# Reshaping a minibinder for a transport-associated OB domain

The target was a transport-associated OB type 2 domain-containing protein from a Planctomycetota bacterium; the sequence used may be just one domain of it.

Target sequence: MNQTQTSTGDSSAPASAALAAGRIAEIGDGSVVLAIPGTDYRLRLGLAAGARAPAVGAKALGRIRLVARRIDPAPSGGRYIEPVEGPPRRVQGRVRAIDEVNNEIVVHAGVPVCARVGDARQRAGQFAPDQIVSFDVERGAVFEPA

Starting design: MSVKEWLRELRRERGEEGPISLEDLKEAVEYAMRKYMGNEGMTEEEAVDRFRWLFEDYASKEDLDRAVEYYRRKAQ

Here is the predicted structure of the unmutated complex.
Amino acid sequence: MNQTQTSTGDSSAPASAALAAGRIAEIGDGSVVLAIPGTDYRLRLGLAAGARAPAVGAKALGRIRLVARRIDPAPSGGRYIEPVEGPPRRVQGRVRAIDEVNNEIVVHAGVPVCARVGDARQRAGQFAPDQIVSFDVERGAVFEPA
Amino acid sequence: MSVKEWLRELRRERGEEGPISLEDLKEAVEYAMRKYMGNEGMTEEEAVDRFRWLFEDYASKEDLDRAVEYYRRKAQ
């Protein structure tokens, strides 16, 4: 059965694939460190406006939101976020979803990230599901609890 | 319904009490994989990671490994 993918307010299935599941390793002033199971990642993320951090040690589910600089295809290579500890500065991963309305893509790099396309010469729609992409990250990545 | 809620209700219907057993985890992983892969579009790797994350406070790593192995053998 061929399903035409349409973005509606009622679709919930792709939204779960955009959620990062982790554990709060540290709480800062307006920030958290999110440890991602199965990886060495300990990502320092600002808290989205109005969000409250769960307690240290608690599980957390939410979106990692960031702004990508120029997004390039990566013909081979692994999936990663650099550095493994601290604020994300670079991401390489697989495109899992494309949101043309909000000009965002979801990229899985051992954990999903929601990347707004920050380069005015690019649009989210130019990318394709399963494409491997690589990009630098602007400062100010945030965690938005679900 | 969440995987944990599903398992809790299943155990209640069966009159089961006590810690989550390996047999419980086998039931839960089958449900979880249908939910995460079938309904939510996750890859198997993503779904297994979510399953492990969900139960890591309730089961040993050994039991989680065995449940995942059980699923993978069944799905081959």

The starting design, a helical minibinder of 76 residues, had no well-defined position on the target. All structures and binding effects described here were computed, and none was tested at the bench. Each mutant was made from the running best, initially the starting design, and compared with it. Changes always refer to the binder.

## 1. D57Q

Carrying D57Q, the binder was predicted to attach less firmly. The change replaced an acid with a neutral amide in the loop after helix 3. Neither version settled on the target, so no contact explained the decline.

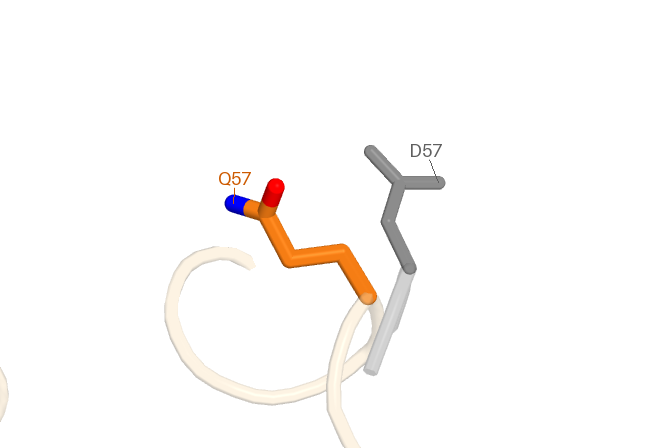
D57Q with the old binder overlaid on the new pose, old side chain gray and new orange; target residues, blue in the close-ups, are too distant to appear here. In every panel, a dashed line is a polar contact in that particular model; only those that persist from model to model count as bonds in the text.

## 2. E46F + F55Y

For E46F + F55Y, the computed outcome was negative for binding. Both changes lay in helix 3, one trading an acid for an aromatic ring and the other adding a hydroxyl to a ring. The binder's placement remained uncertain, and the starting design was kept.

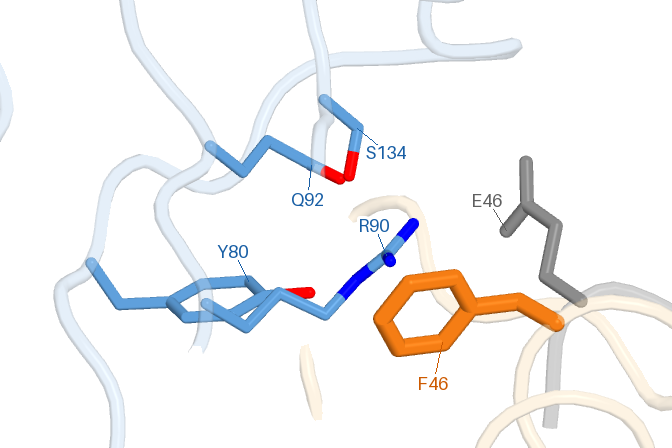
E46F with the old binder overlaid on the new pose, near target Tyr80, Arg90, Gln92 and Ser134.

## 3. M42F

With M42F, the complex was expected to form more readily. The binder now took up a definite position, with Phe42, in the loop before helix 3, resting against target Ser16 and Ala17. A rigid ring may cover these small helical residues better than a flexible methionine. This mutant became the running best.

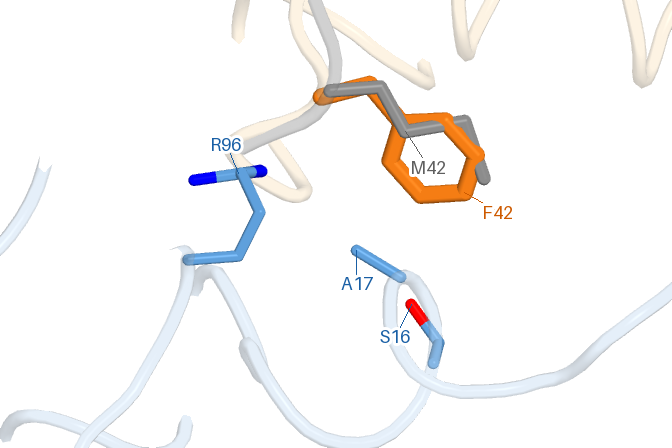
M42F beside target Ser16, Ala17 and Arg96.

## 4. E40A + E45K + E56L

Predicted binding after E40A + E45K + E56L deteriorated sharply, and the binder lost its defined position. Binder Glu40, in helix 2, had only grazed target Ser16, but in helix 3, Glu45 and Glu56 had formed salt bridges with target Arg79 and Arg23, respectively. Placing lysine near an arginine plausibly hurt, although its effect could not be separated from the others.

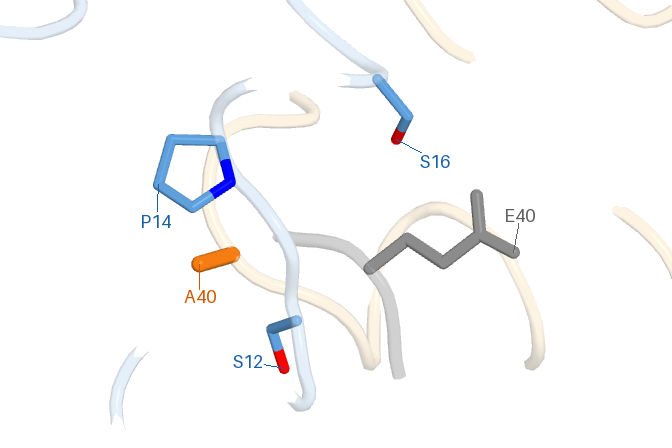
E40A overlaid on the earlier pose, near target Ser12, Pro14 and Ser16.

## 5. E56M + K61R

The E56M + K61R mutant performed far better than the running best in the predictions. Binder Met56 gave up the salt bridge to target Arg23 and instead nestled against Arg23, Pro37 and Lys59. Arginine and lysine have long hydrocarbon stems, which together with proline can make a good seat for methionine.

Binder Phe42 also reached target Pro14, and binder Trp53 reached target Ala60. Binder position 61, in helix 4, had no lasting contact before or after, so Met56 seemed the likelier cause, though it was not tested alone. Both changes were carried forward.

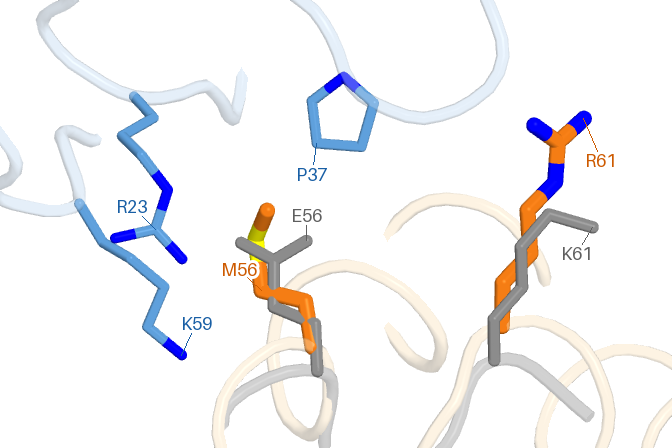
E56M + K61R, with target Arg23, Pro37 and Lys59.

## 6. E45P + E46Q + D49F

Carrying E45P + E46Q + D49F, the binder was predicted to hold far less firmly, with no reliable placement. Binder Glu45 had paired with target Arg79, while Glu46 had lain against target Arg96 and His108 and formed a salt bridge with Arg96. Binder Asp49 had no steady partner. Stripping three acids from helix 3 probably suited this basic patch poorly, and proline may also have disturbed the helix.

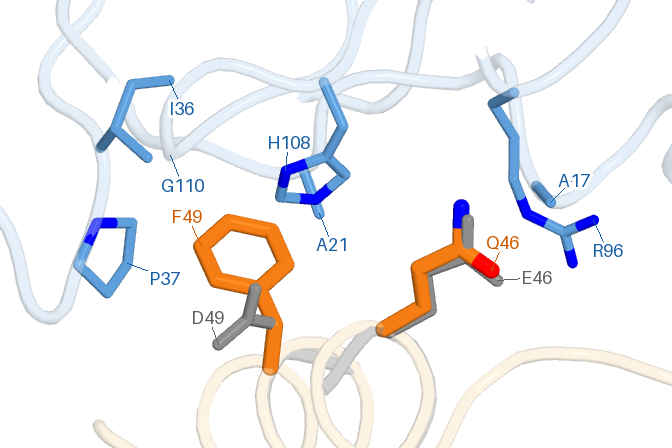
E46Q + D49F overlaid on the earlier pose, near target Ala21, Pro37, Arg96 and His108.

## 7. N39A + M56I + D57E

The computed outcome of N39A + M56I + D57E was strongly negative, and the docking became uncertain. Binder Asn39, in helix 2, had made no steady contact, whereas Met56 had occupied its seat and Asp57 had formed a salt bridge with target Arg23. Even conservative changes alter shape: isoleucine branches near the backbone, and glutamate carries its charge farther out. Either might have spoiled the fit.

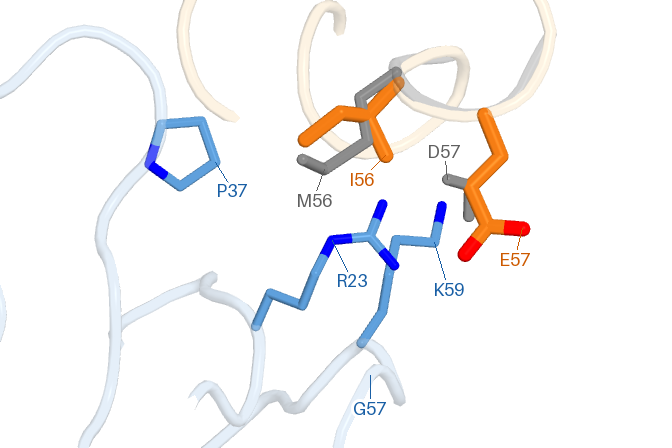
M56I + D57E overlaid on the earlier pose, near target Arg23, Pro37 and Lys59.

## 8. G38H + G41E + D49S

With G38H + G41E + D49S, the complex was expected to form less readily. Binder positions 38 and 49 stayed out of regular contact. In the binder's loop, Glu41 kept glycine's backbone hydrogen bond to target Arg96 and added contact with target Pro14, while binder Trp53 gained target Pro37.

However, binder Phe42 left target Ala17, and binder Arg50 lost its hydrogen bond to the backbone of target Leu19. The gains apparently did not repay the losses.

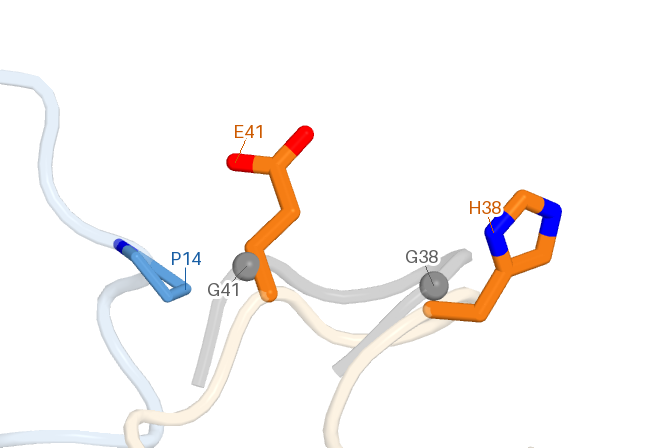
G41E + G38H, with target Pro14.

## 9. L54R + D57I

Modelled binding after L54R + D57I deteriorated greatly, leaving no dependable arrangement. Binder Leu54, in helix 3, had hydrogen-bonded through its backbone to target Lys59, and Asp57 had paired with target Arg23. Adding a positive charge and removing a negative one probably worked against these basic neighbors.

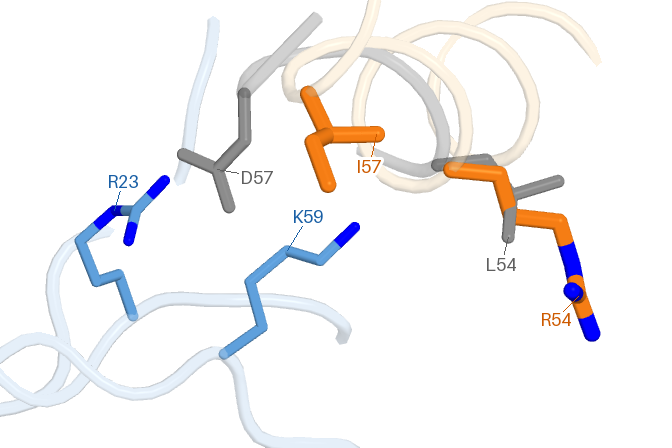
D57I + L54R overlaid on the earlier pose, near target Arg23 and Lys59.

## 10. G38T + E45Q

The G38T + E45Q mutant was predicted to perform worse than the running best. Binder position 38 remained without a steady partner, while Gln45 lost the salt bridge to target Arg79 and found no replacement. Glutamine resembles glutamate in size, so the missing charge was a plausible cause, though Thr38 may have contributed.

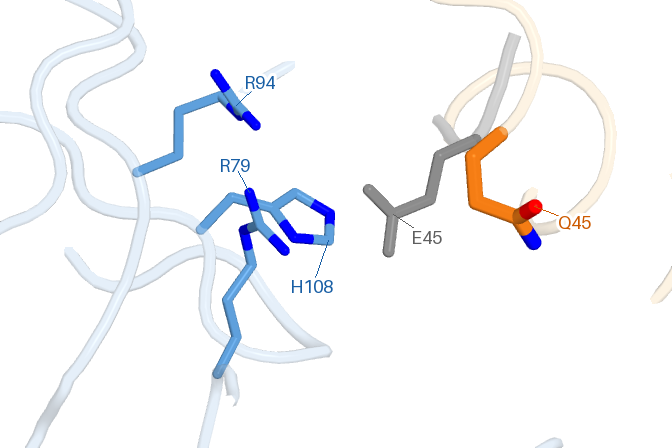
E45Q near target Arg79, Arg94 and His108.

## 11. F42M + W53F

Carrying F42M + W53F, the binder was expected to attach much less firmly. Restored Met42 only brushed the target. Binder Trp53, in helix 3, had spread across target Ala21, Gly22, Lys59, Ala60 and Leu61, with a hydrogen bond to the Gly22 backbone. Phe53, smaller and lacking the indole NH, lost Gly22 and Leu61 but kept its backbone bond to Lys59.

Binder Arg50 also lost its bonds to the backbone of target Ser16 and Leu19, although binder Glu46 gained target Ala17. Both original rings appeared useful, but only position 42 had been tested alone.

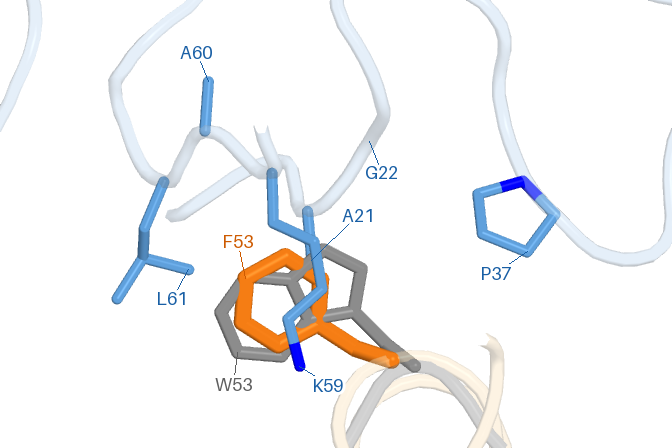
W53F among target Ala21, Gly22, Pro37, Lys59, Ala60 and Leu61.

## 12. L54F + D57A

For L54F + D57A, the computed outcome was heavily negative, with no settled binding position. Binder Ala57 could not replace the salt bridge to target Arg23, and bulky Phe54 may have disturbed the backbone's approach to target Lys59. Their separate effects remained unknown.

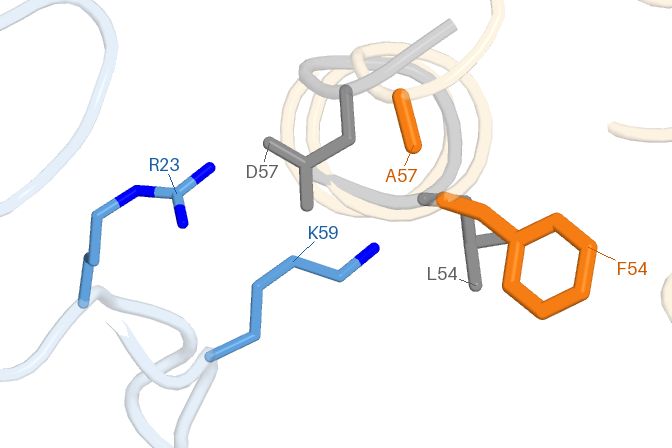
D57A + L54F overlaid on the earlier pose, near target Arg23 and Lys59.

## 13. N39Q + E40V

With N39Q + E40V, the complex was predicted to form far less readily. Binder position 39 still had no steady contact. Glu40 had skimmed target Pro14 and Ser16, whereas Val40 leaned on target Ala13. Meanwhile, binder Phe42 lost target Pro14 and binder Trp53 lost target Ala60. These shifts suggested poorer seating of the rings but did not fully explain so large a drop.

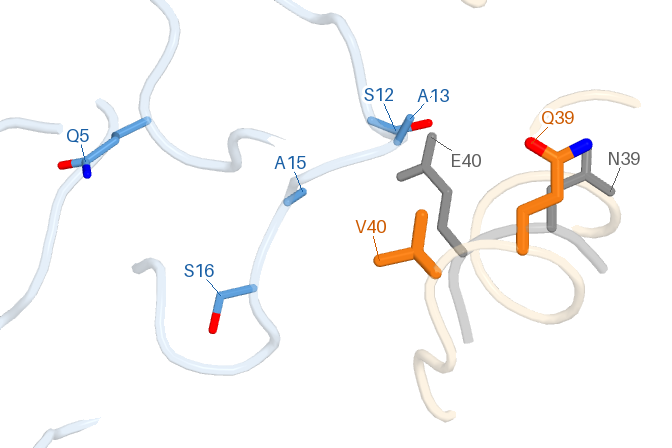
E40V + N39Q, with target Ser12, Ala13, Ala15 and Ser16.

## 14. E40D + E46D

Predicted binding after E40D + E46D deteriorated markedly, although both charges were preserved. Binder position 40 still just grazed the target. Asp46 retained the salt bridge to target Arg96 but lost glutamate's close fit against Arg96 and His108.

Binder Thr43 and Glu45 picked up interactions with target Arg96, while binder Arg50 lost its bond to target Leu19. Side-chain length at position 46 therefore seemed to matter as well as charge.

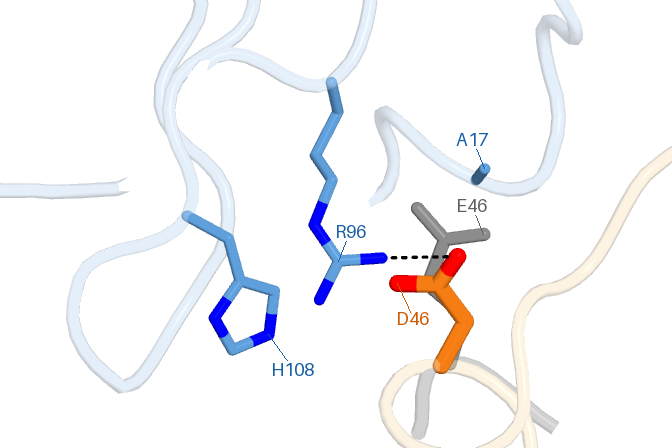
E46D near target Ala17, Arg96 and His108.

## 15. E45Q + R50W

The E45Q + R50W mutant performed far worse than the running best in the models. Binder Gln45 only brushed target Arg79 and His108. In helix 3, Trp50 lay against target Leu19 and Leu61 but gave up arginine's hydrogen bonds to the backbone of target Ser16 and Leu19.

Binder Asp49 gained a bond to target His108, while Phe42 lost target Ala17 and Trp53 lost target Ala60. The decline exceeded that of G38T + E45Q, suggesting that hydrophobic bulk was a poor substitute for Arg50.

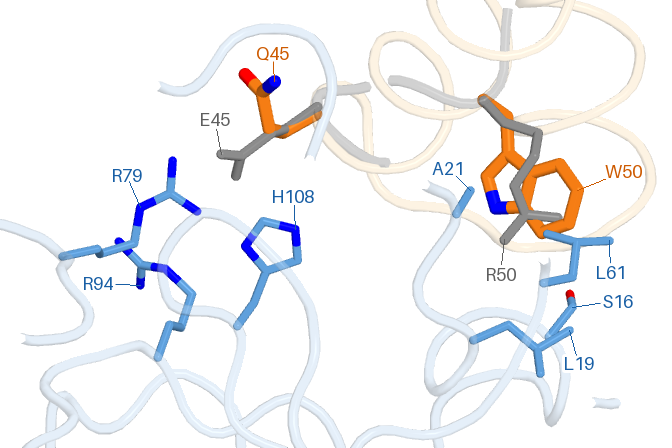
R50W + E45Q, with target Ser16, Leu19, Leu61, Arg79 and His108.

## 16. E46A + W53K + M56K

Carrying E46A + W53K + M56K, the binder was predicted to attach far less firmly and lacked a clear position. The changes removed the acid that paired with target Arg96 and two large nonpolar side chains from helix 3. The incoming lysines also risked repulsion from target Arg23 and Lys59.

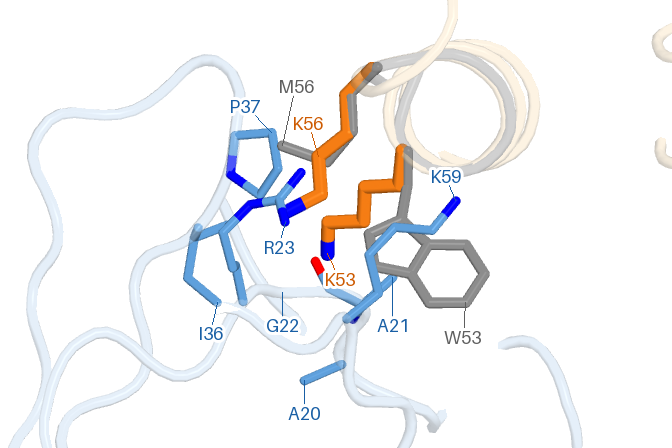
W53K + M56K overlaid on the earlier pose, near target Ala21, Gly22, Arg23, Pro37 and Lys59.

## 17. G41W + E46H + D49H

The computed outcome of G41W + E46H + D49H was strongly negative, and the binder's placement became unreliable. Binder Gly41 and Glu46 had both engaged target Arg96, while Asp49 had no regular partner. Tryptophan may have crowded the loop, and histidine lacked the negative charge needed for the salt bridge.

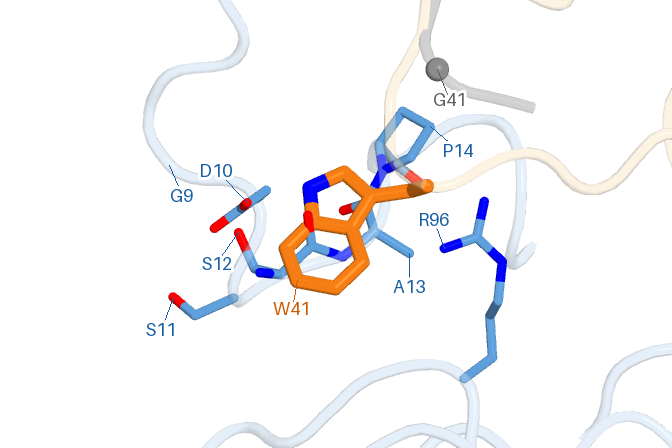
G41W overlaid on the earlier pose, near target Ser12, Ala13, Pro14 and Arg96.

## 18. E40S + M56I

With E40S + M56I, the complex was expected to form much less readily, and no defined arrangement emerged. Binder Glu40 had touched the target only lightly, which cast suspicion on the loss of Met56 from target Arg23, Pro37 and Lys59. Both mutants containing Ile56 lost their placement, but every mutant altering Glu40 also fared badly, so the cause stayed open.

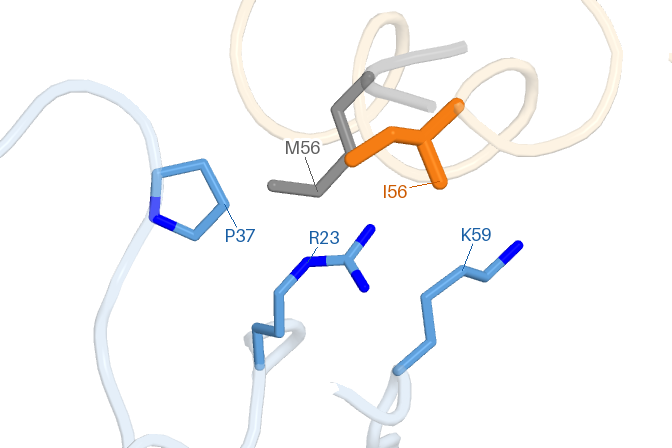
M56I near target Arg23, Pro37 and Lys59.

## 19. I20V + T43V + L54A

Predicted binding after I20V + T43V + L54A improved greatly. Binder position 20, in a loop, had no steady contact either way. Thr43 had only skimmed target Arg94 and Arg96, whereas Val43, with a methyl replacing the hydroxyl, settled against Arg96. Ala54 lost the backbone bond to target Lys59 and touched it only lightly.

Binder Asp49 gained a hydrogen bond to target His108, and binder Arg52 reached target Pro37 and Gly38. Binder Lys4 no longer sat near the like-charged target Lys59, although binder Arg50 lost its bond to target Leu19. A small reseating may have underlain the gain, but no single change could be credited. All three were kept.

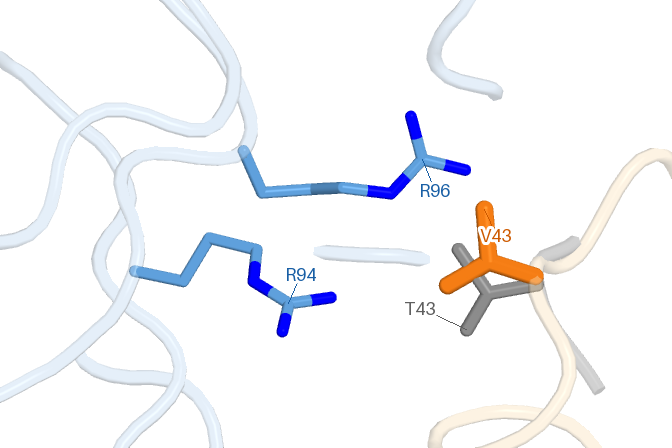
T43V beside target Arg94 and Arg96.

## The resulting design

The best design overall combined I20V + M42F + T43V + L54A + E56M + K61R. It was predicted to bind far better than the start, with a well-defined interface.

Final sequence: MSVKEWLRELRRERGEEGPVSLEDLKEAVEYAMRKYMGNEGFVEEEAVDRFRWAFMDYASREDLDRAVEYYRRKAQ

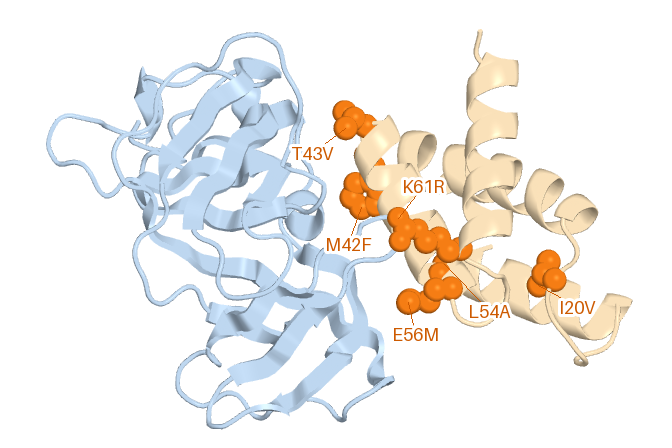
The final complex, with the target pale blue, the binder pale orange and side chains differing from the start as orange spheres.

## What the target wants

The predictions favored an interface built on helix 3 and its flanking loops, with three nonpolar anchors. Binder Phe42 covered target Pro14 and Ser16. Trp53 spanned target Ala21, Gly22, Pro37 and Lys59 through Leu61, hydrogen-bonding as it did so. Flexible, unbranched Met56 fitted among target Arg23, Pro37 and Lys59.

Around these, the models favored acids facing basic residues: binder Glu45 with target Arg94 (earlier Arg79), Glu46 with Arg96, Asp49 with His108, and Asp57 with Arg23. Target Arg96 also met the backbone of binder Gly41 and the small nonpolar Val43. Binder arginines served the edges: Arg50 bonded to the backbone of target Ser16, Arg52 lay against target Pro37 and Gly38, and Arg61 ultimately engaged target Gly38, Thr39 and Asp40.

The predictions disfavored mutants that neutralized the binder's acids, shortened Glu46, replaced Glu40 or Arg50, shrank the aromatic anchors, or put isoleucine at 56, bulk at 54 or positive charge beside the target's basic residues. Most of those changes came in groups, so they are cautions about combinations more than rules for single positions.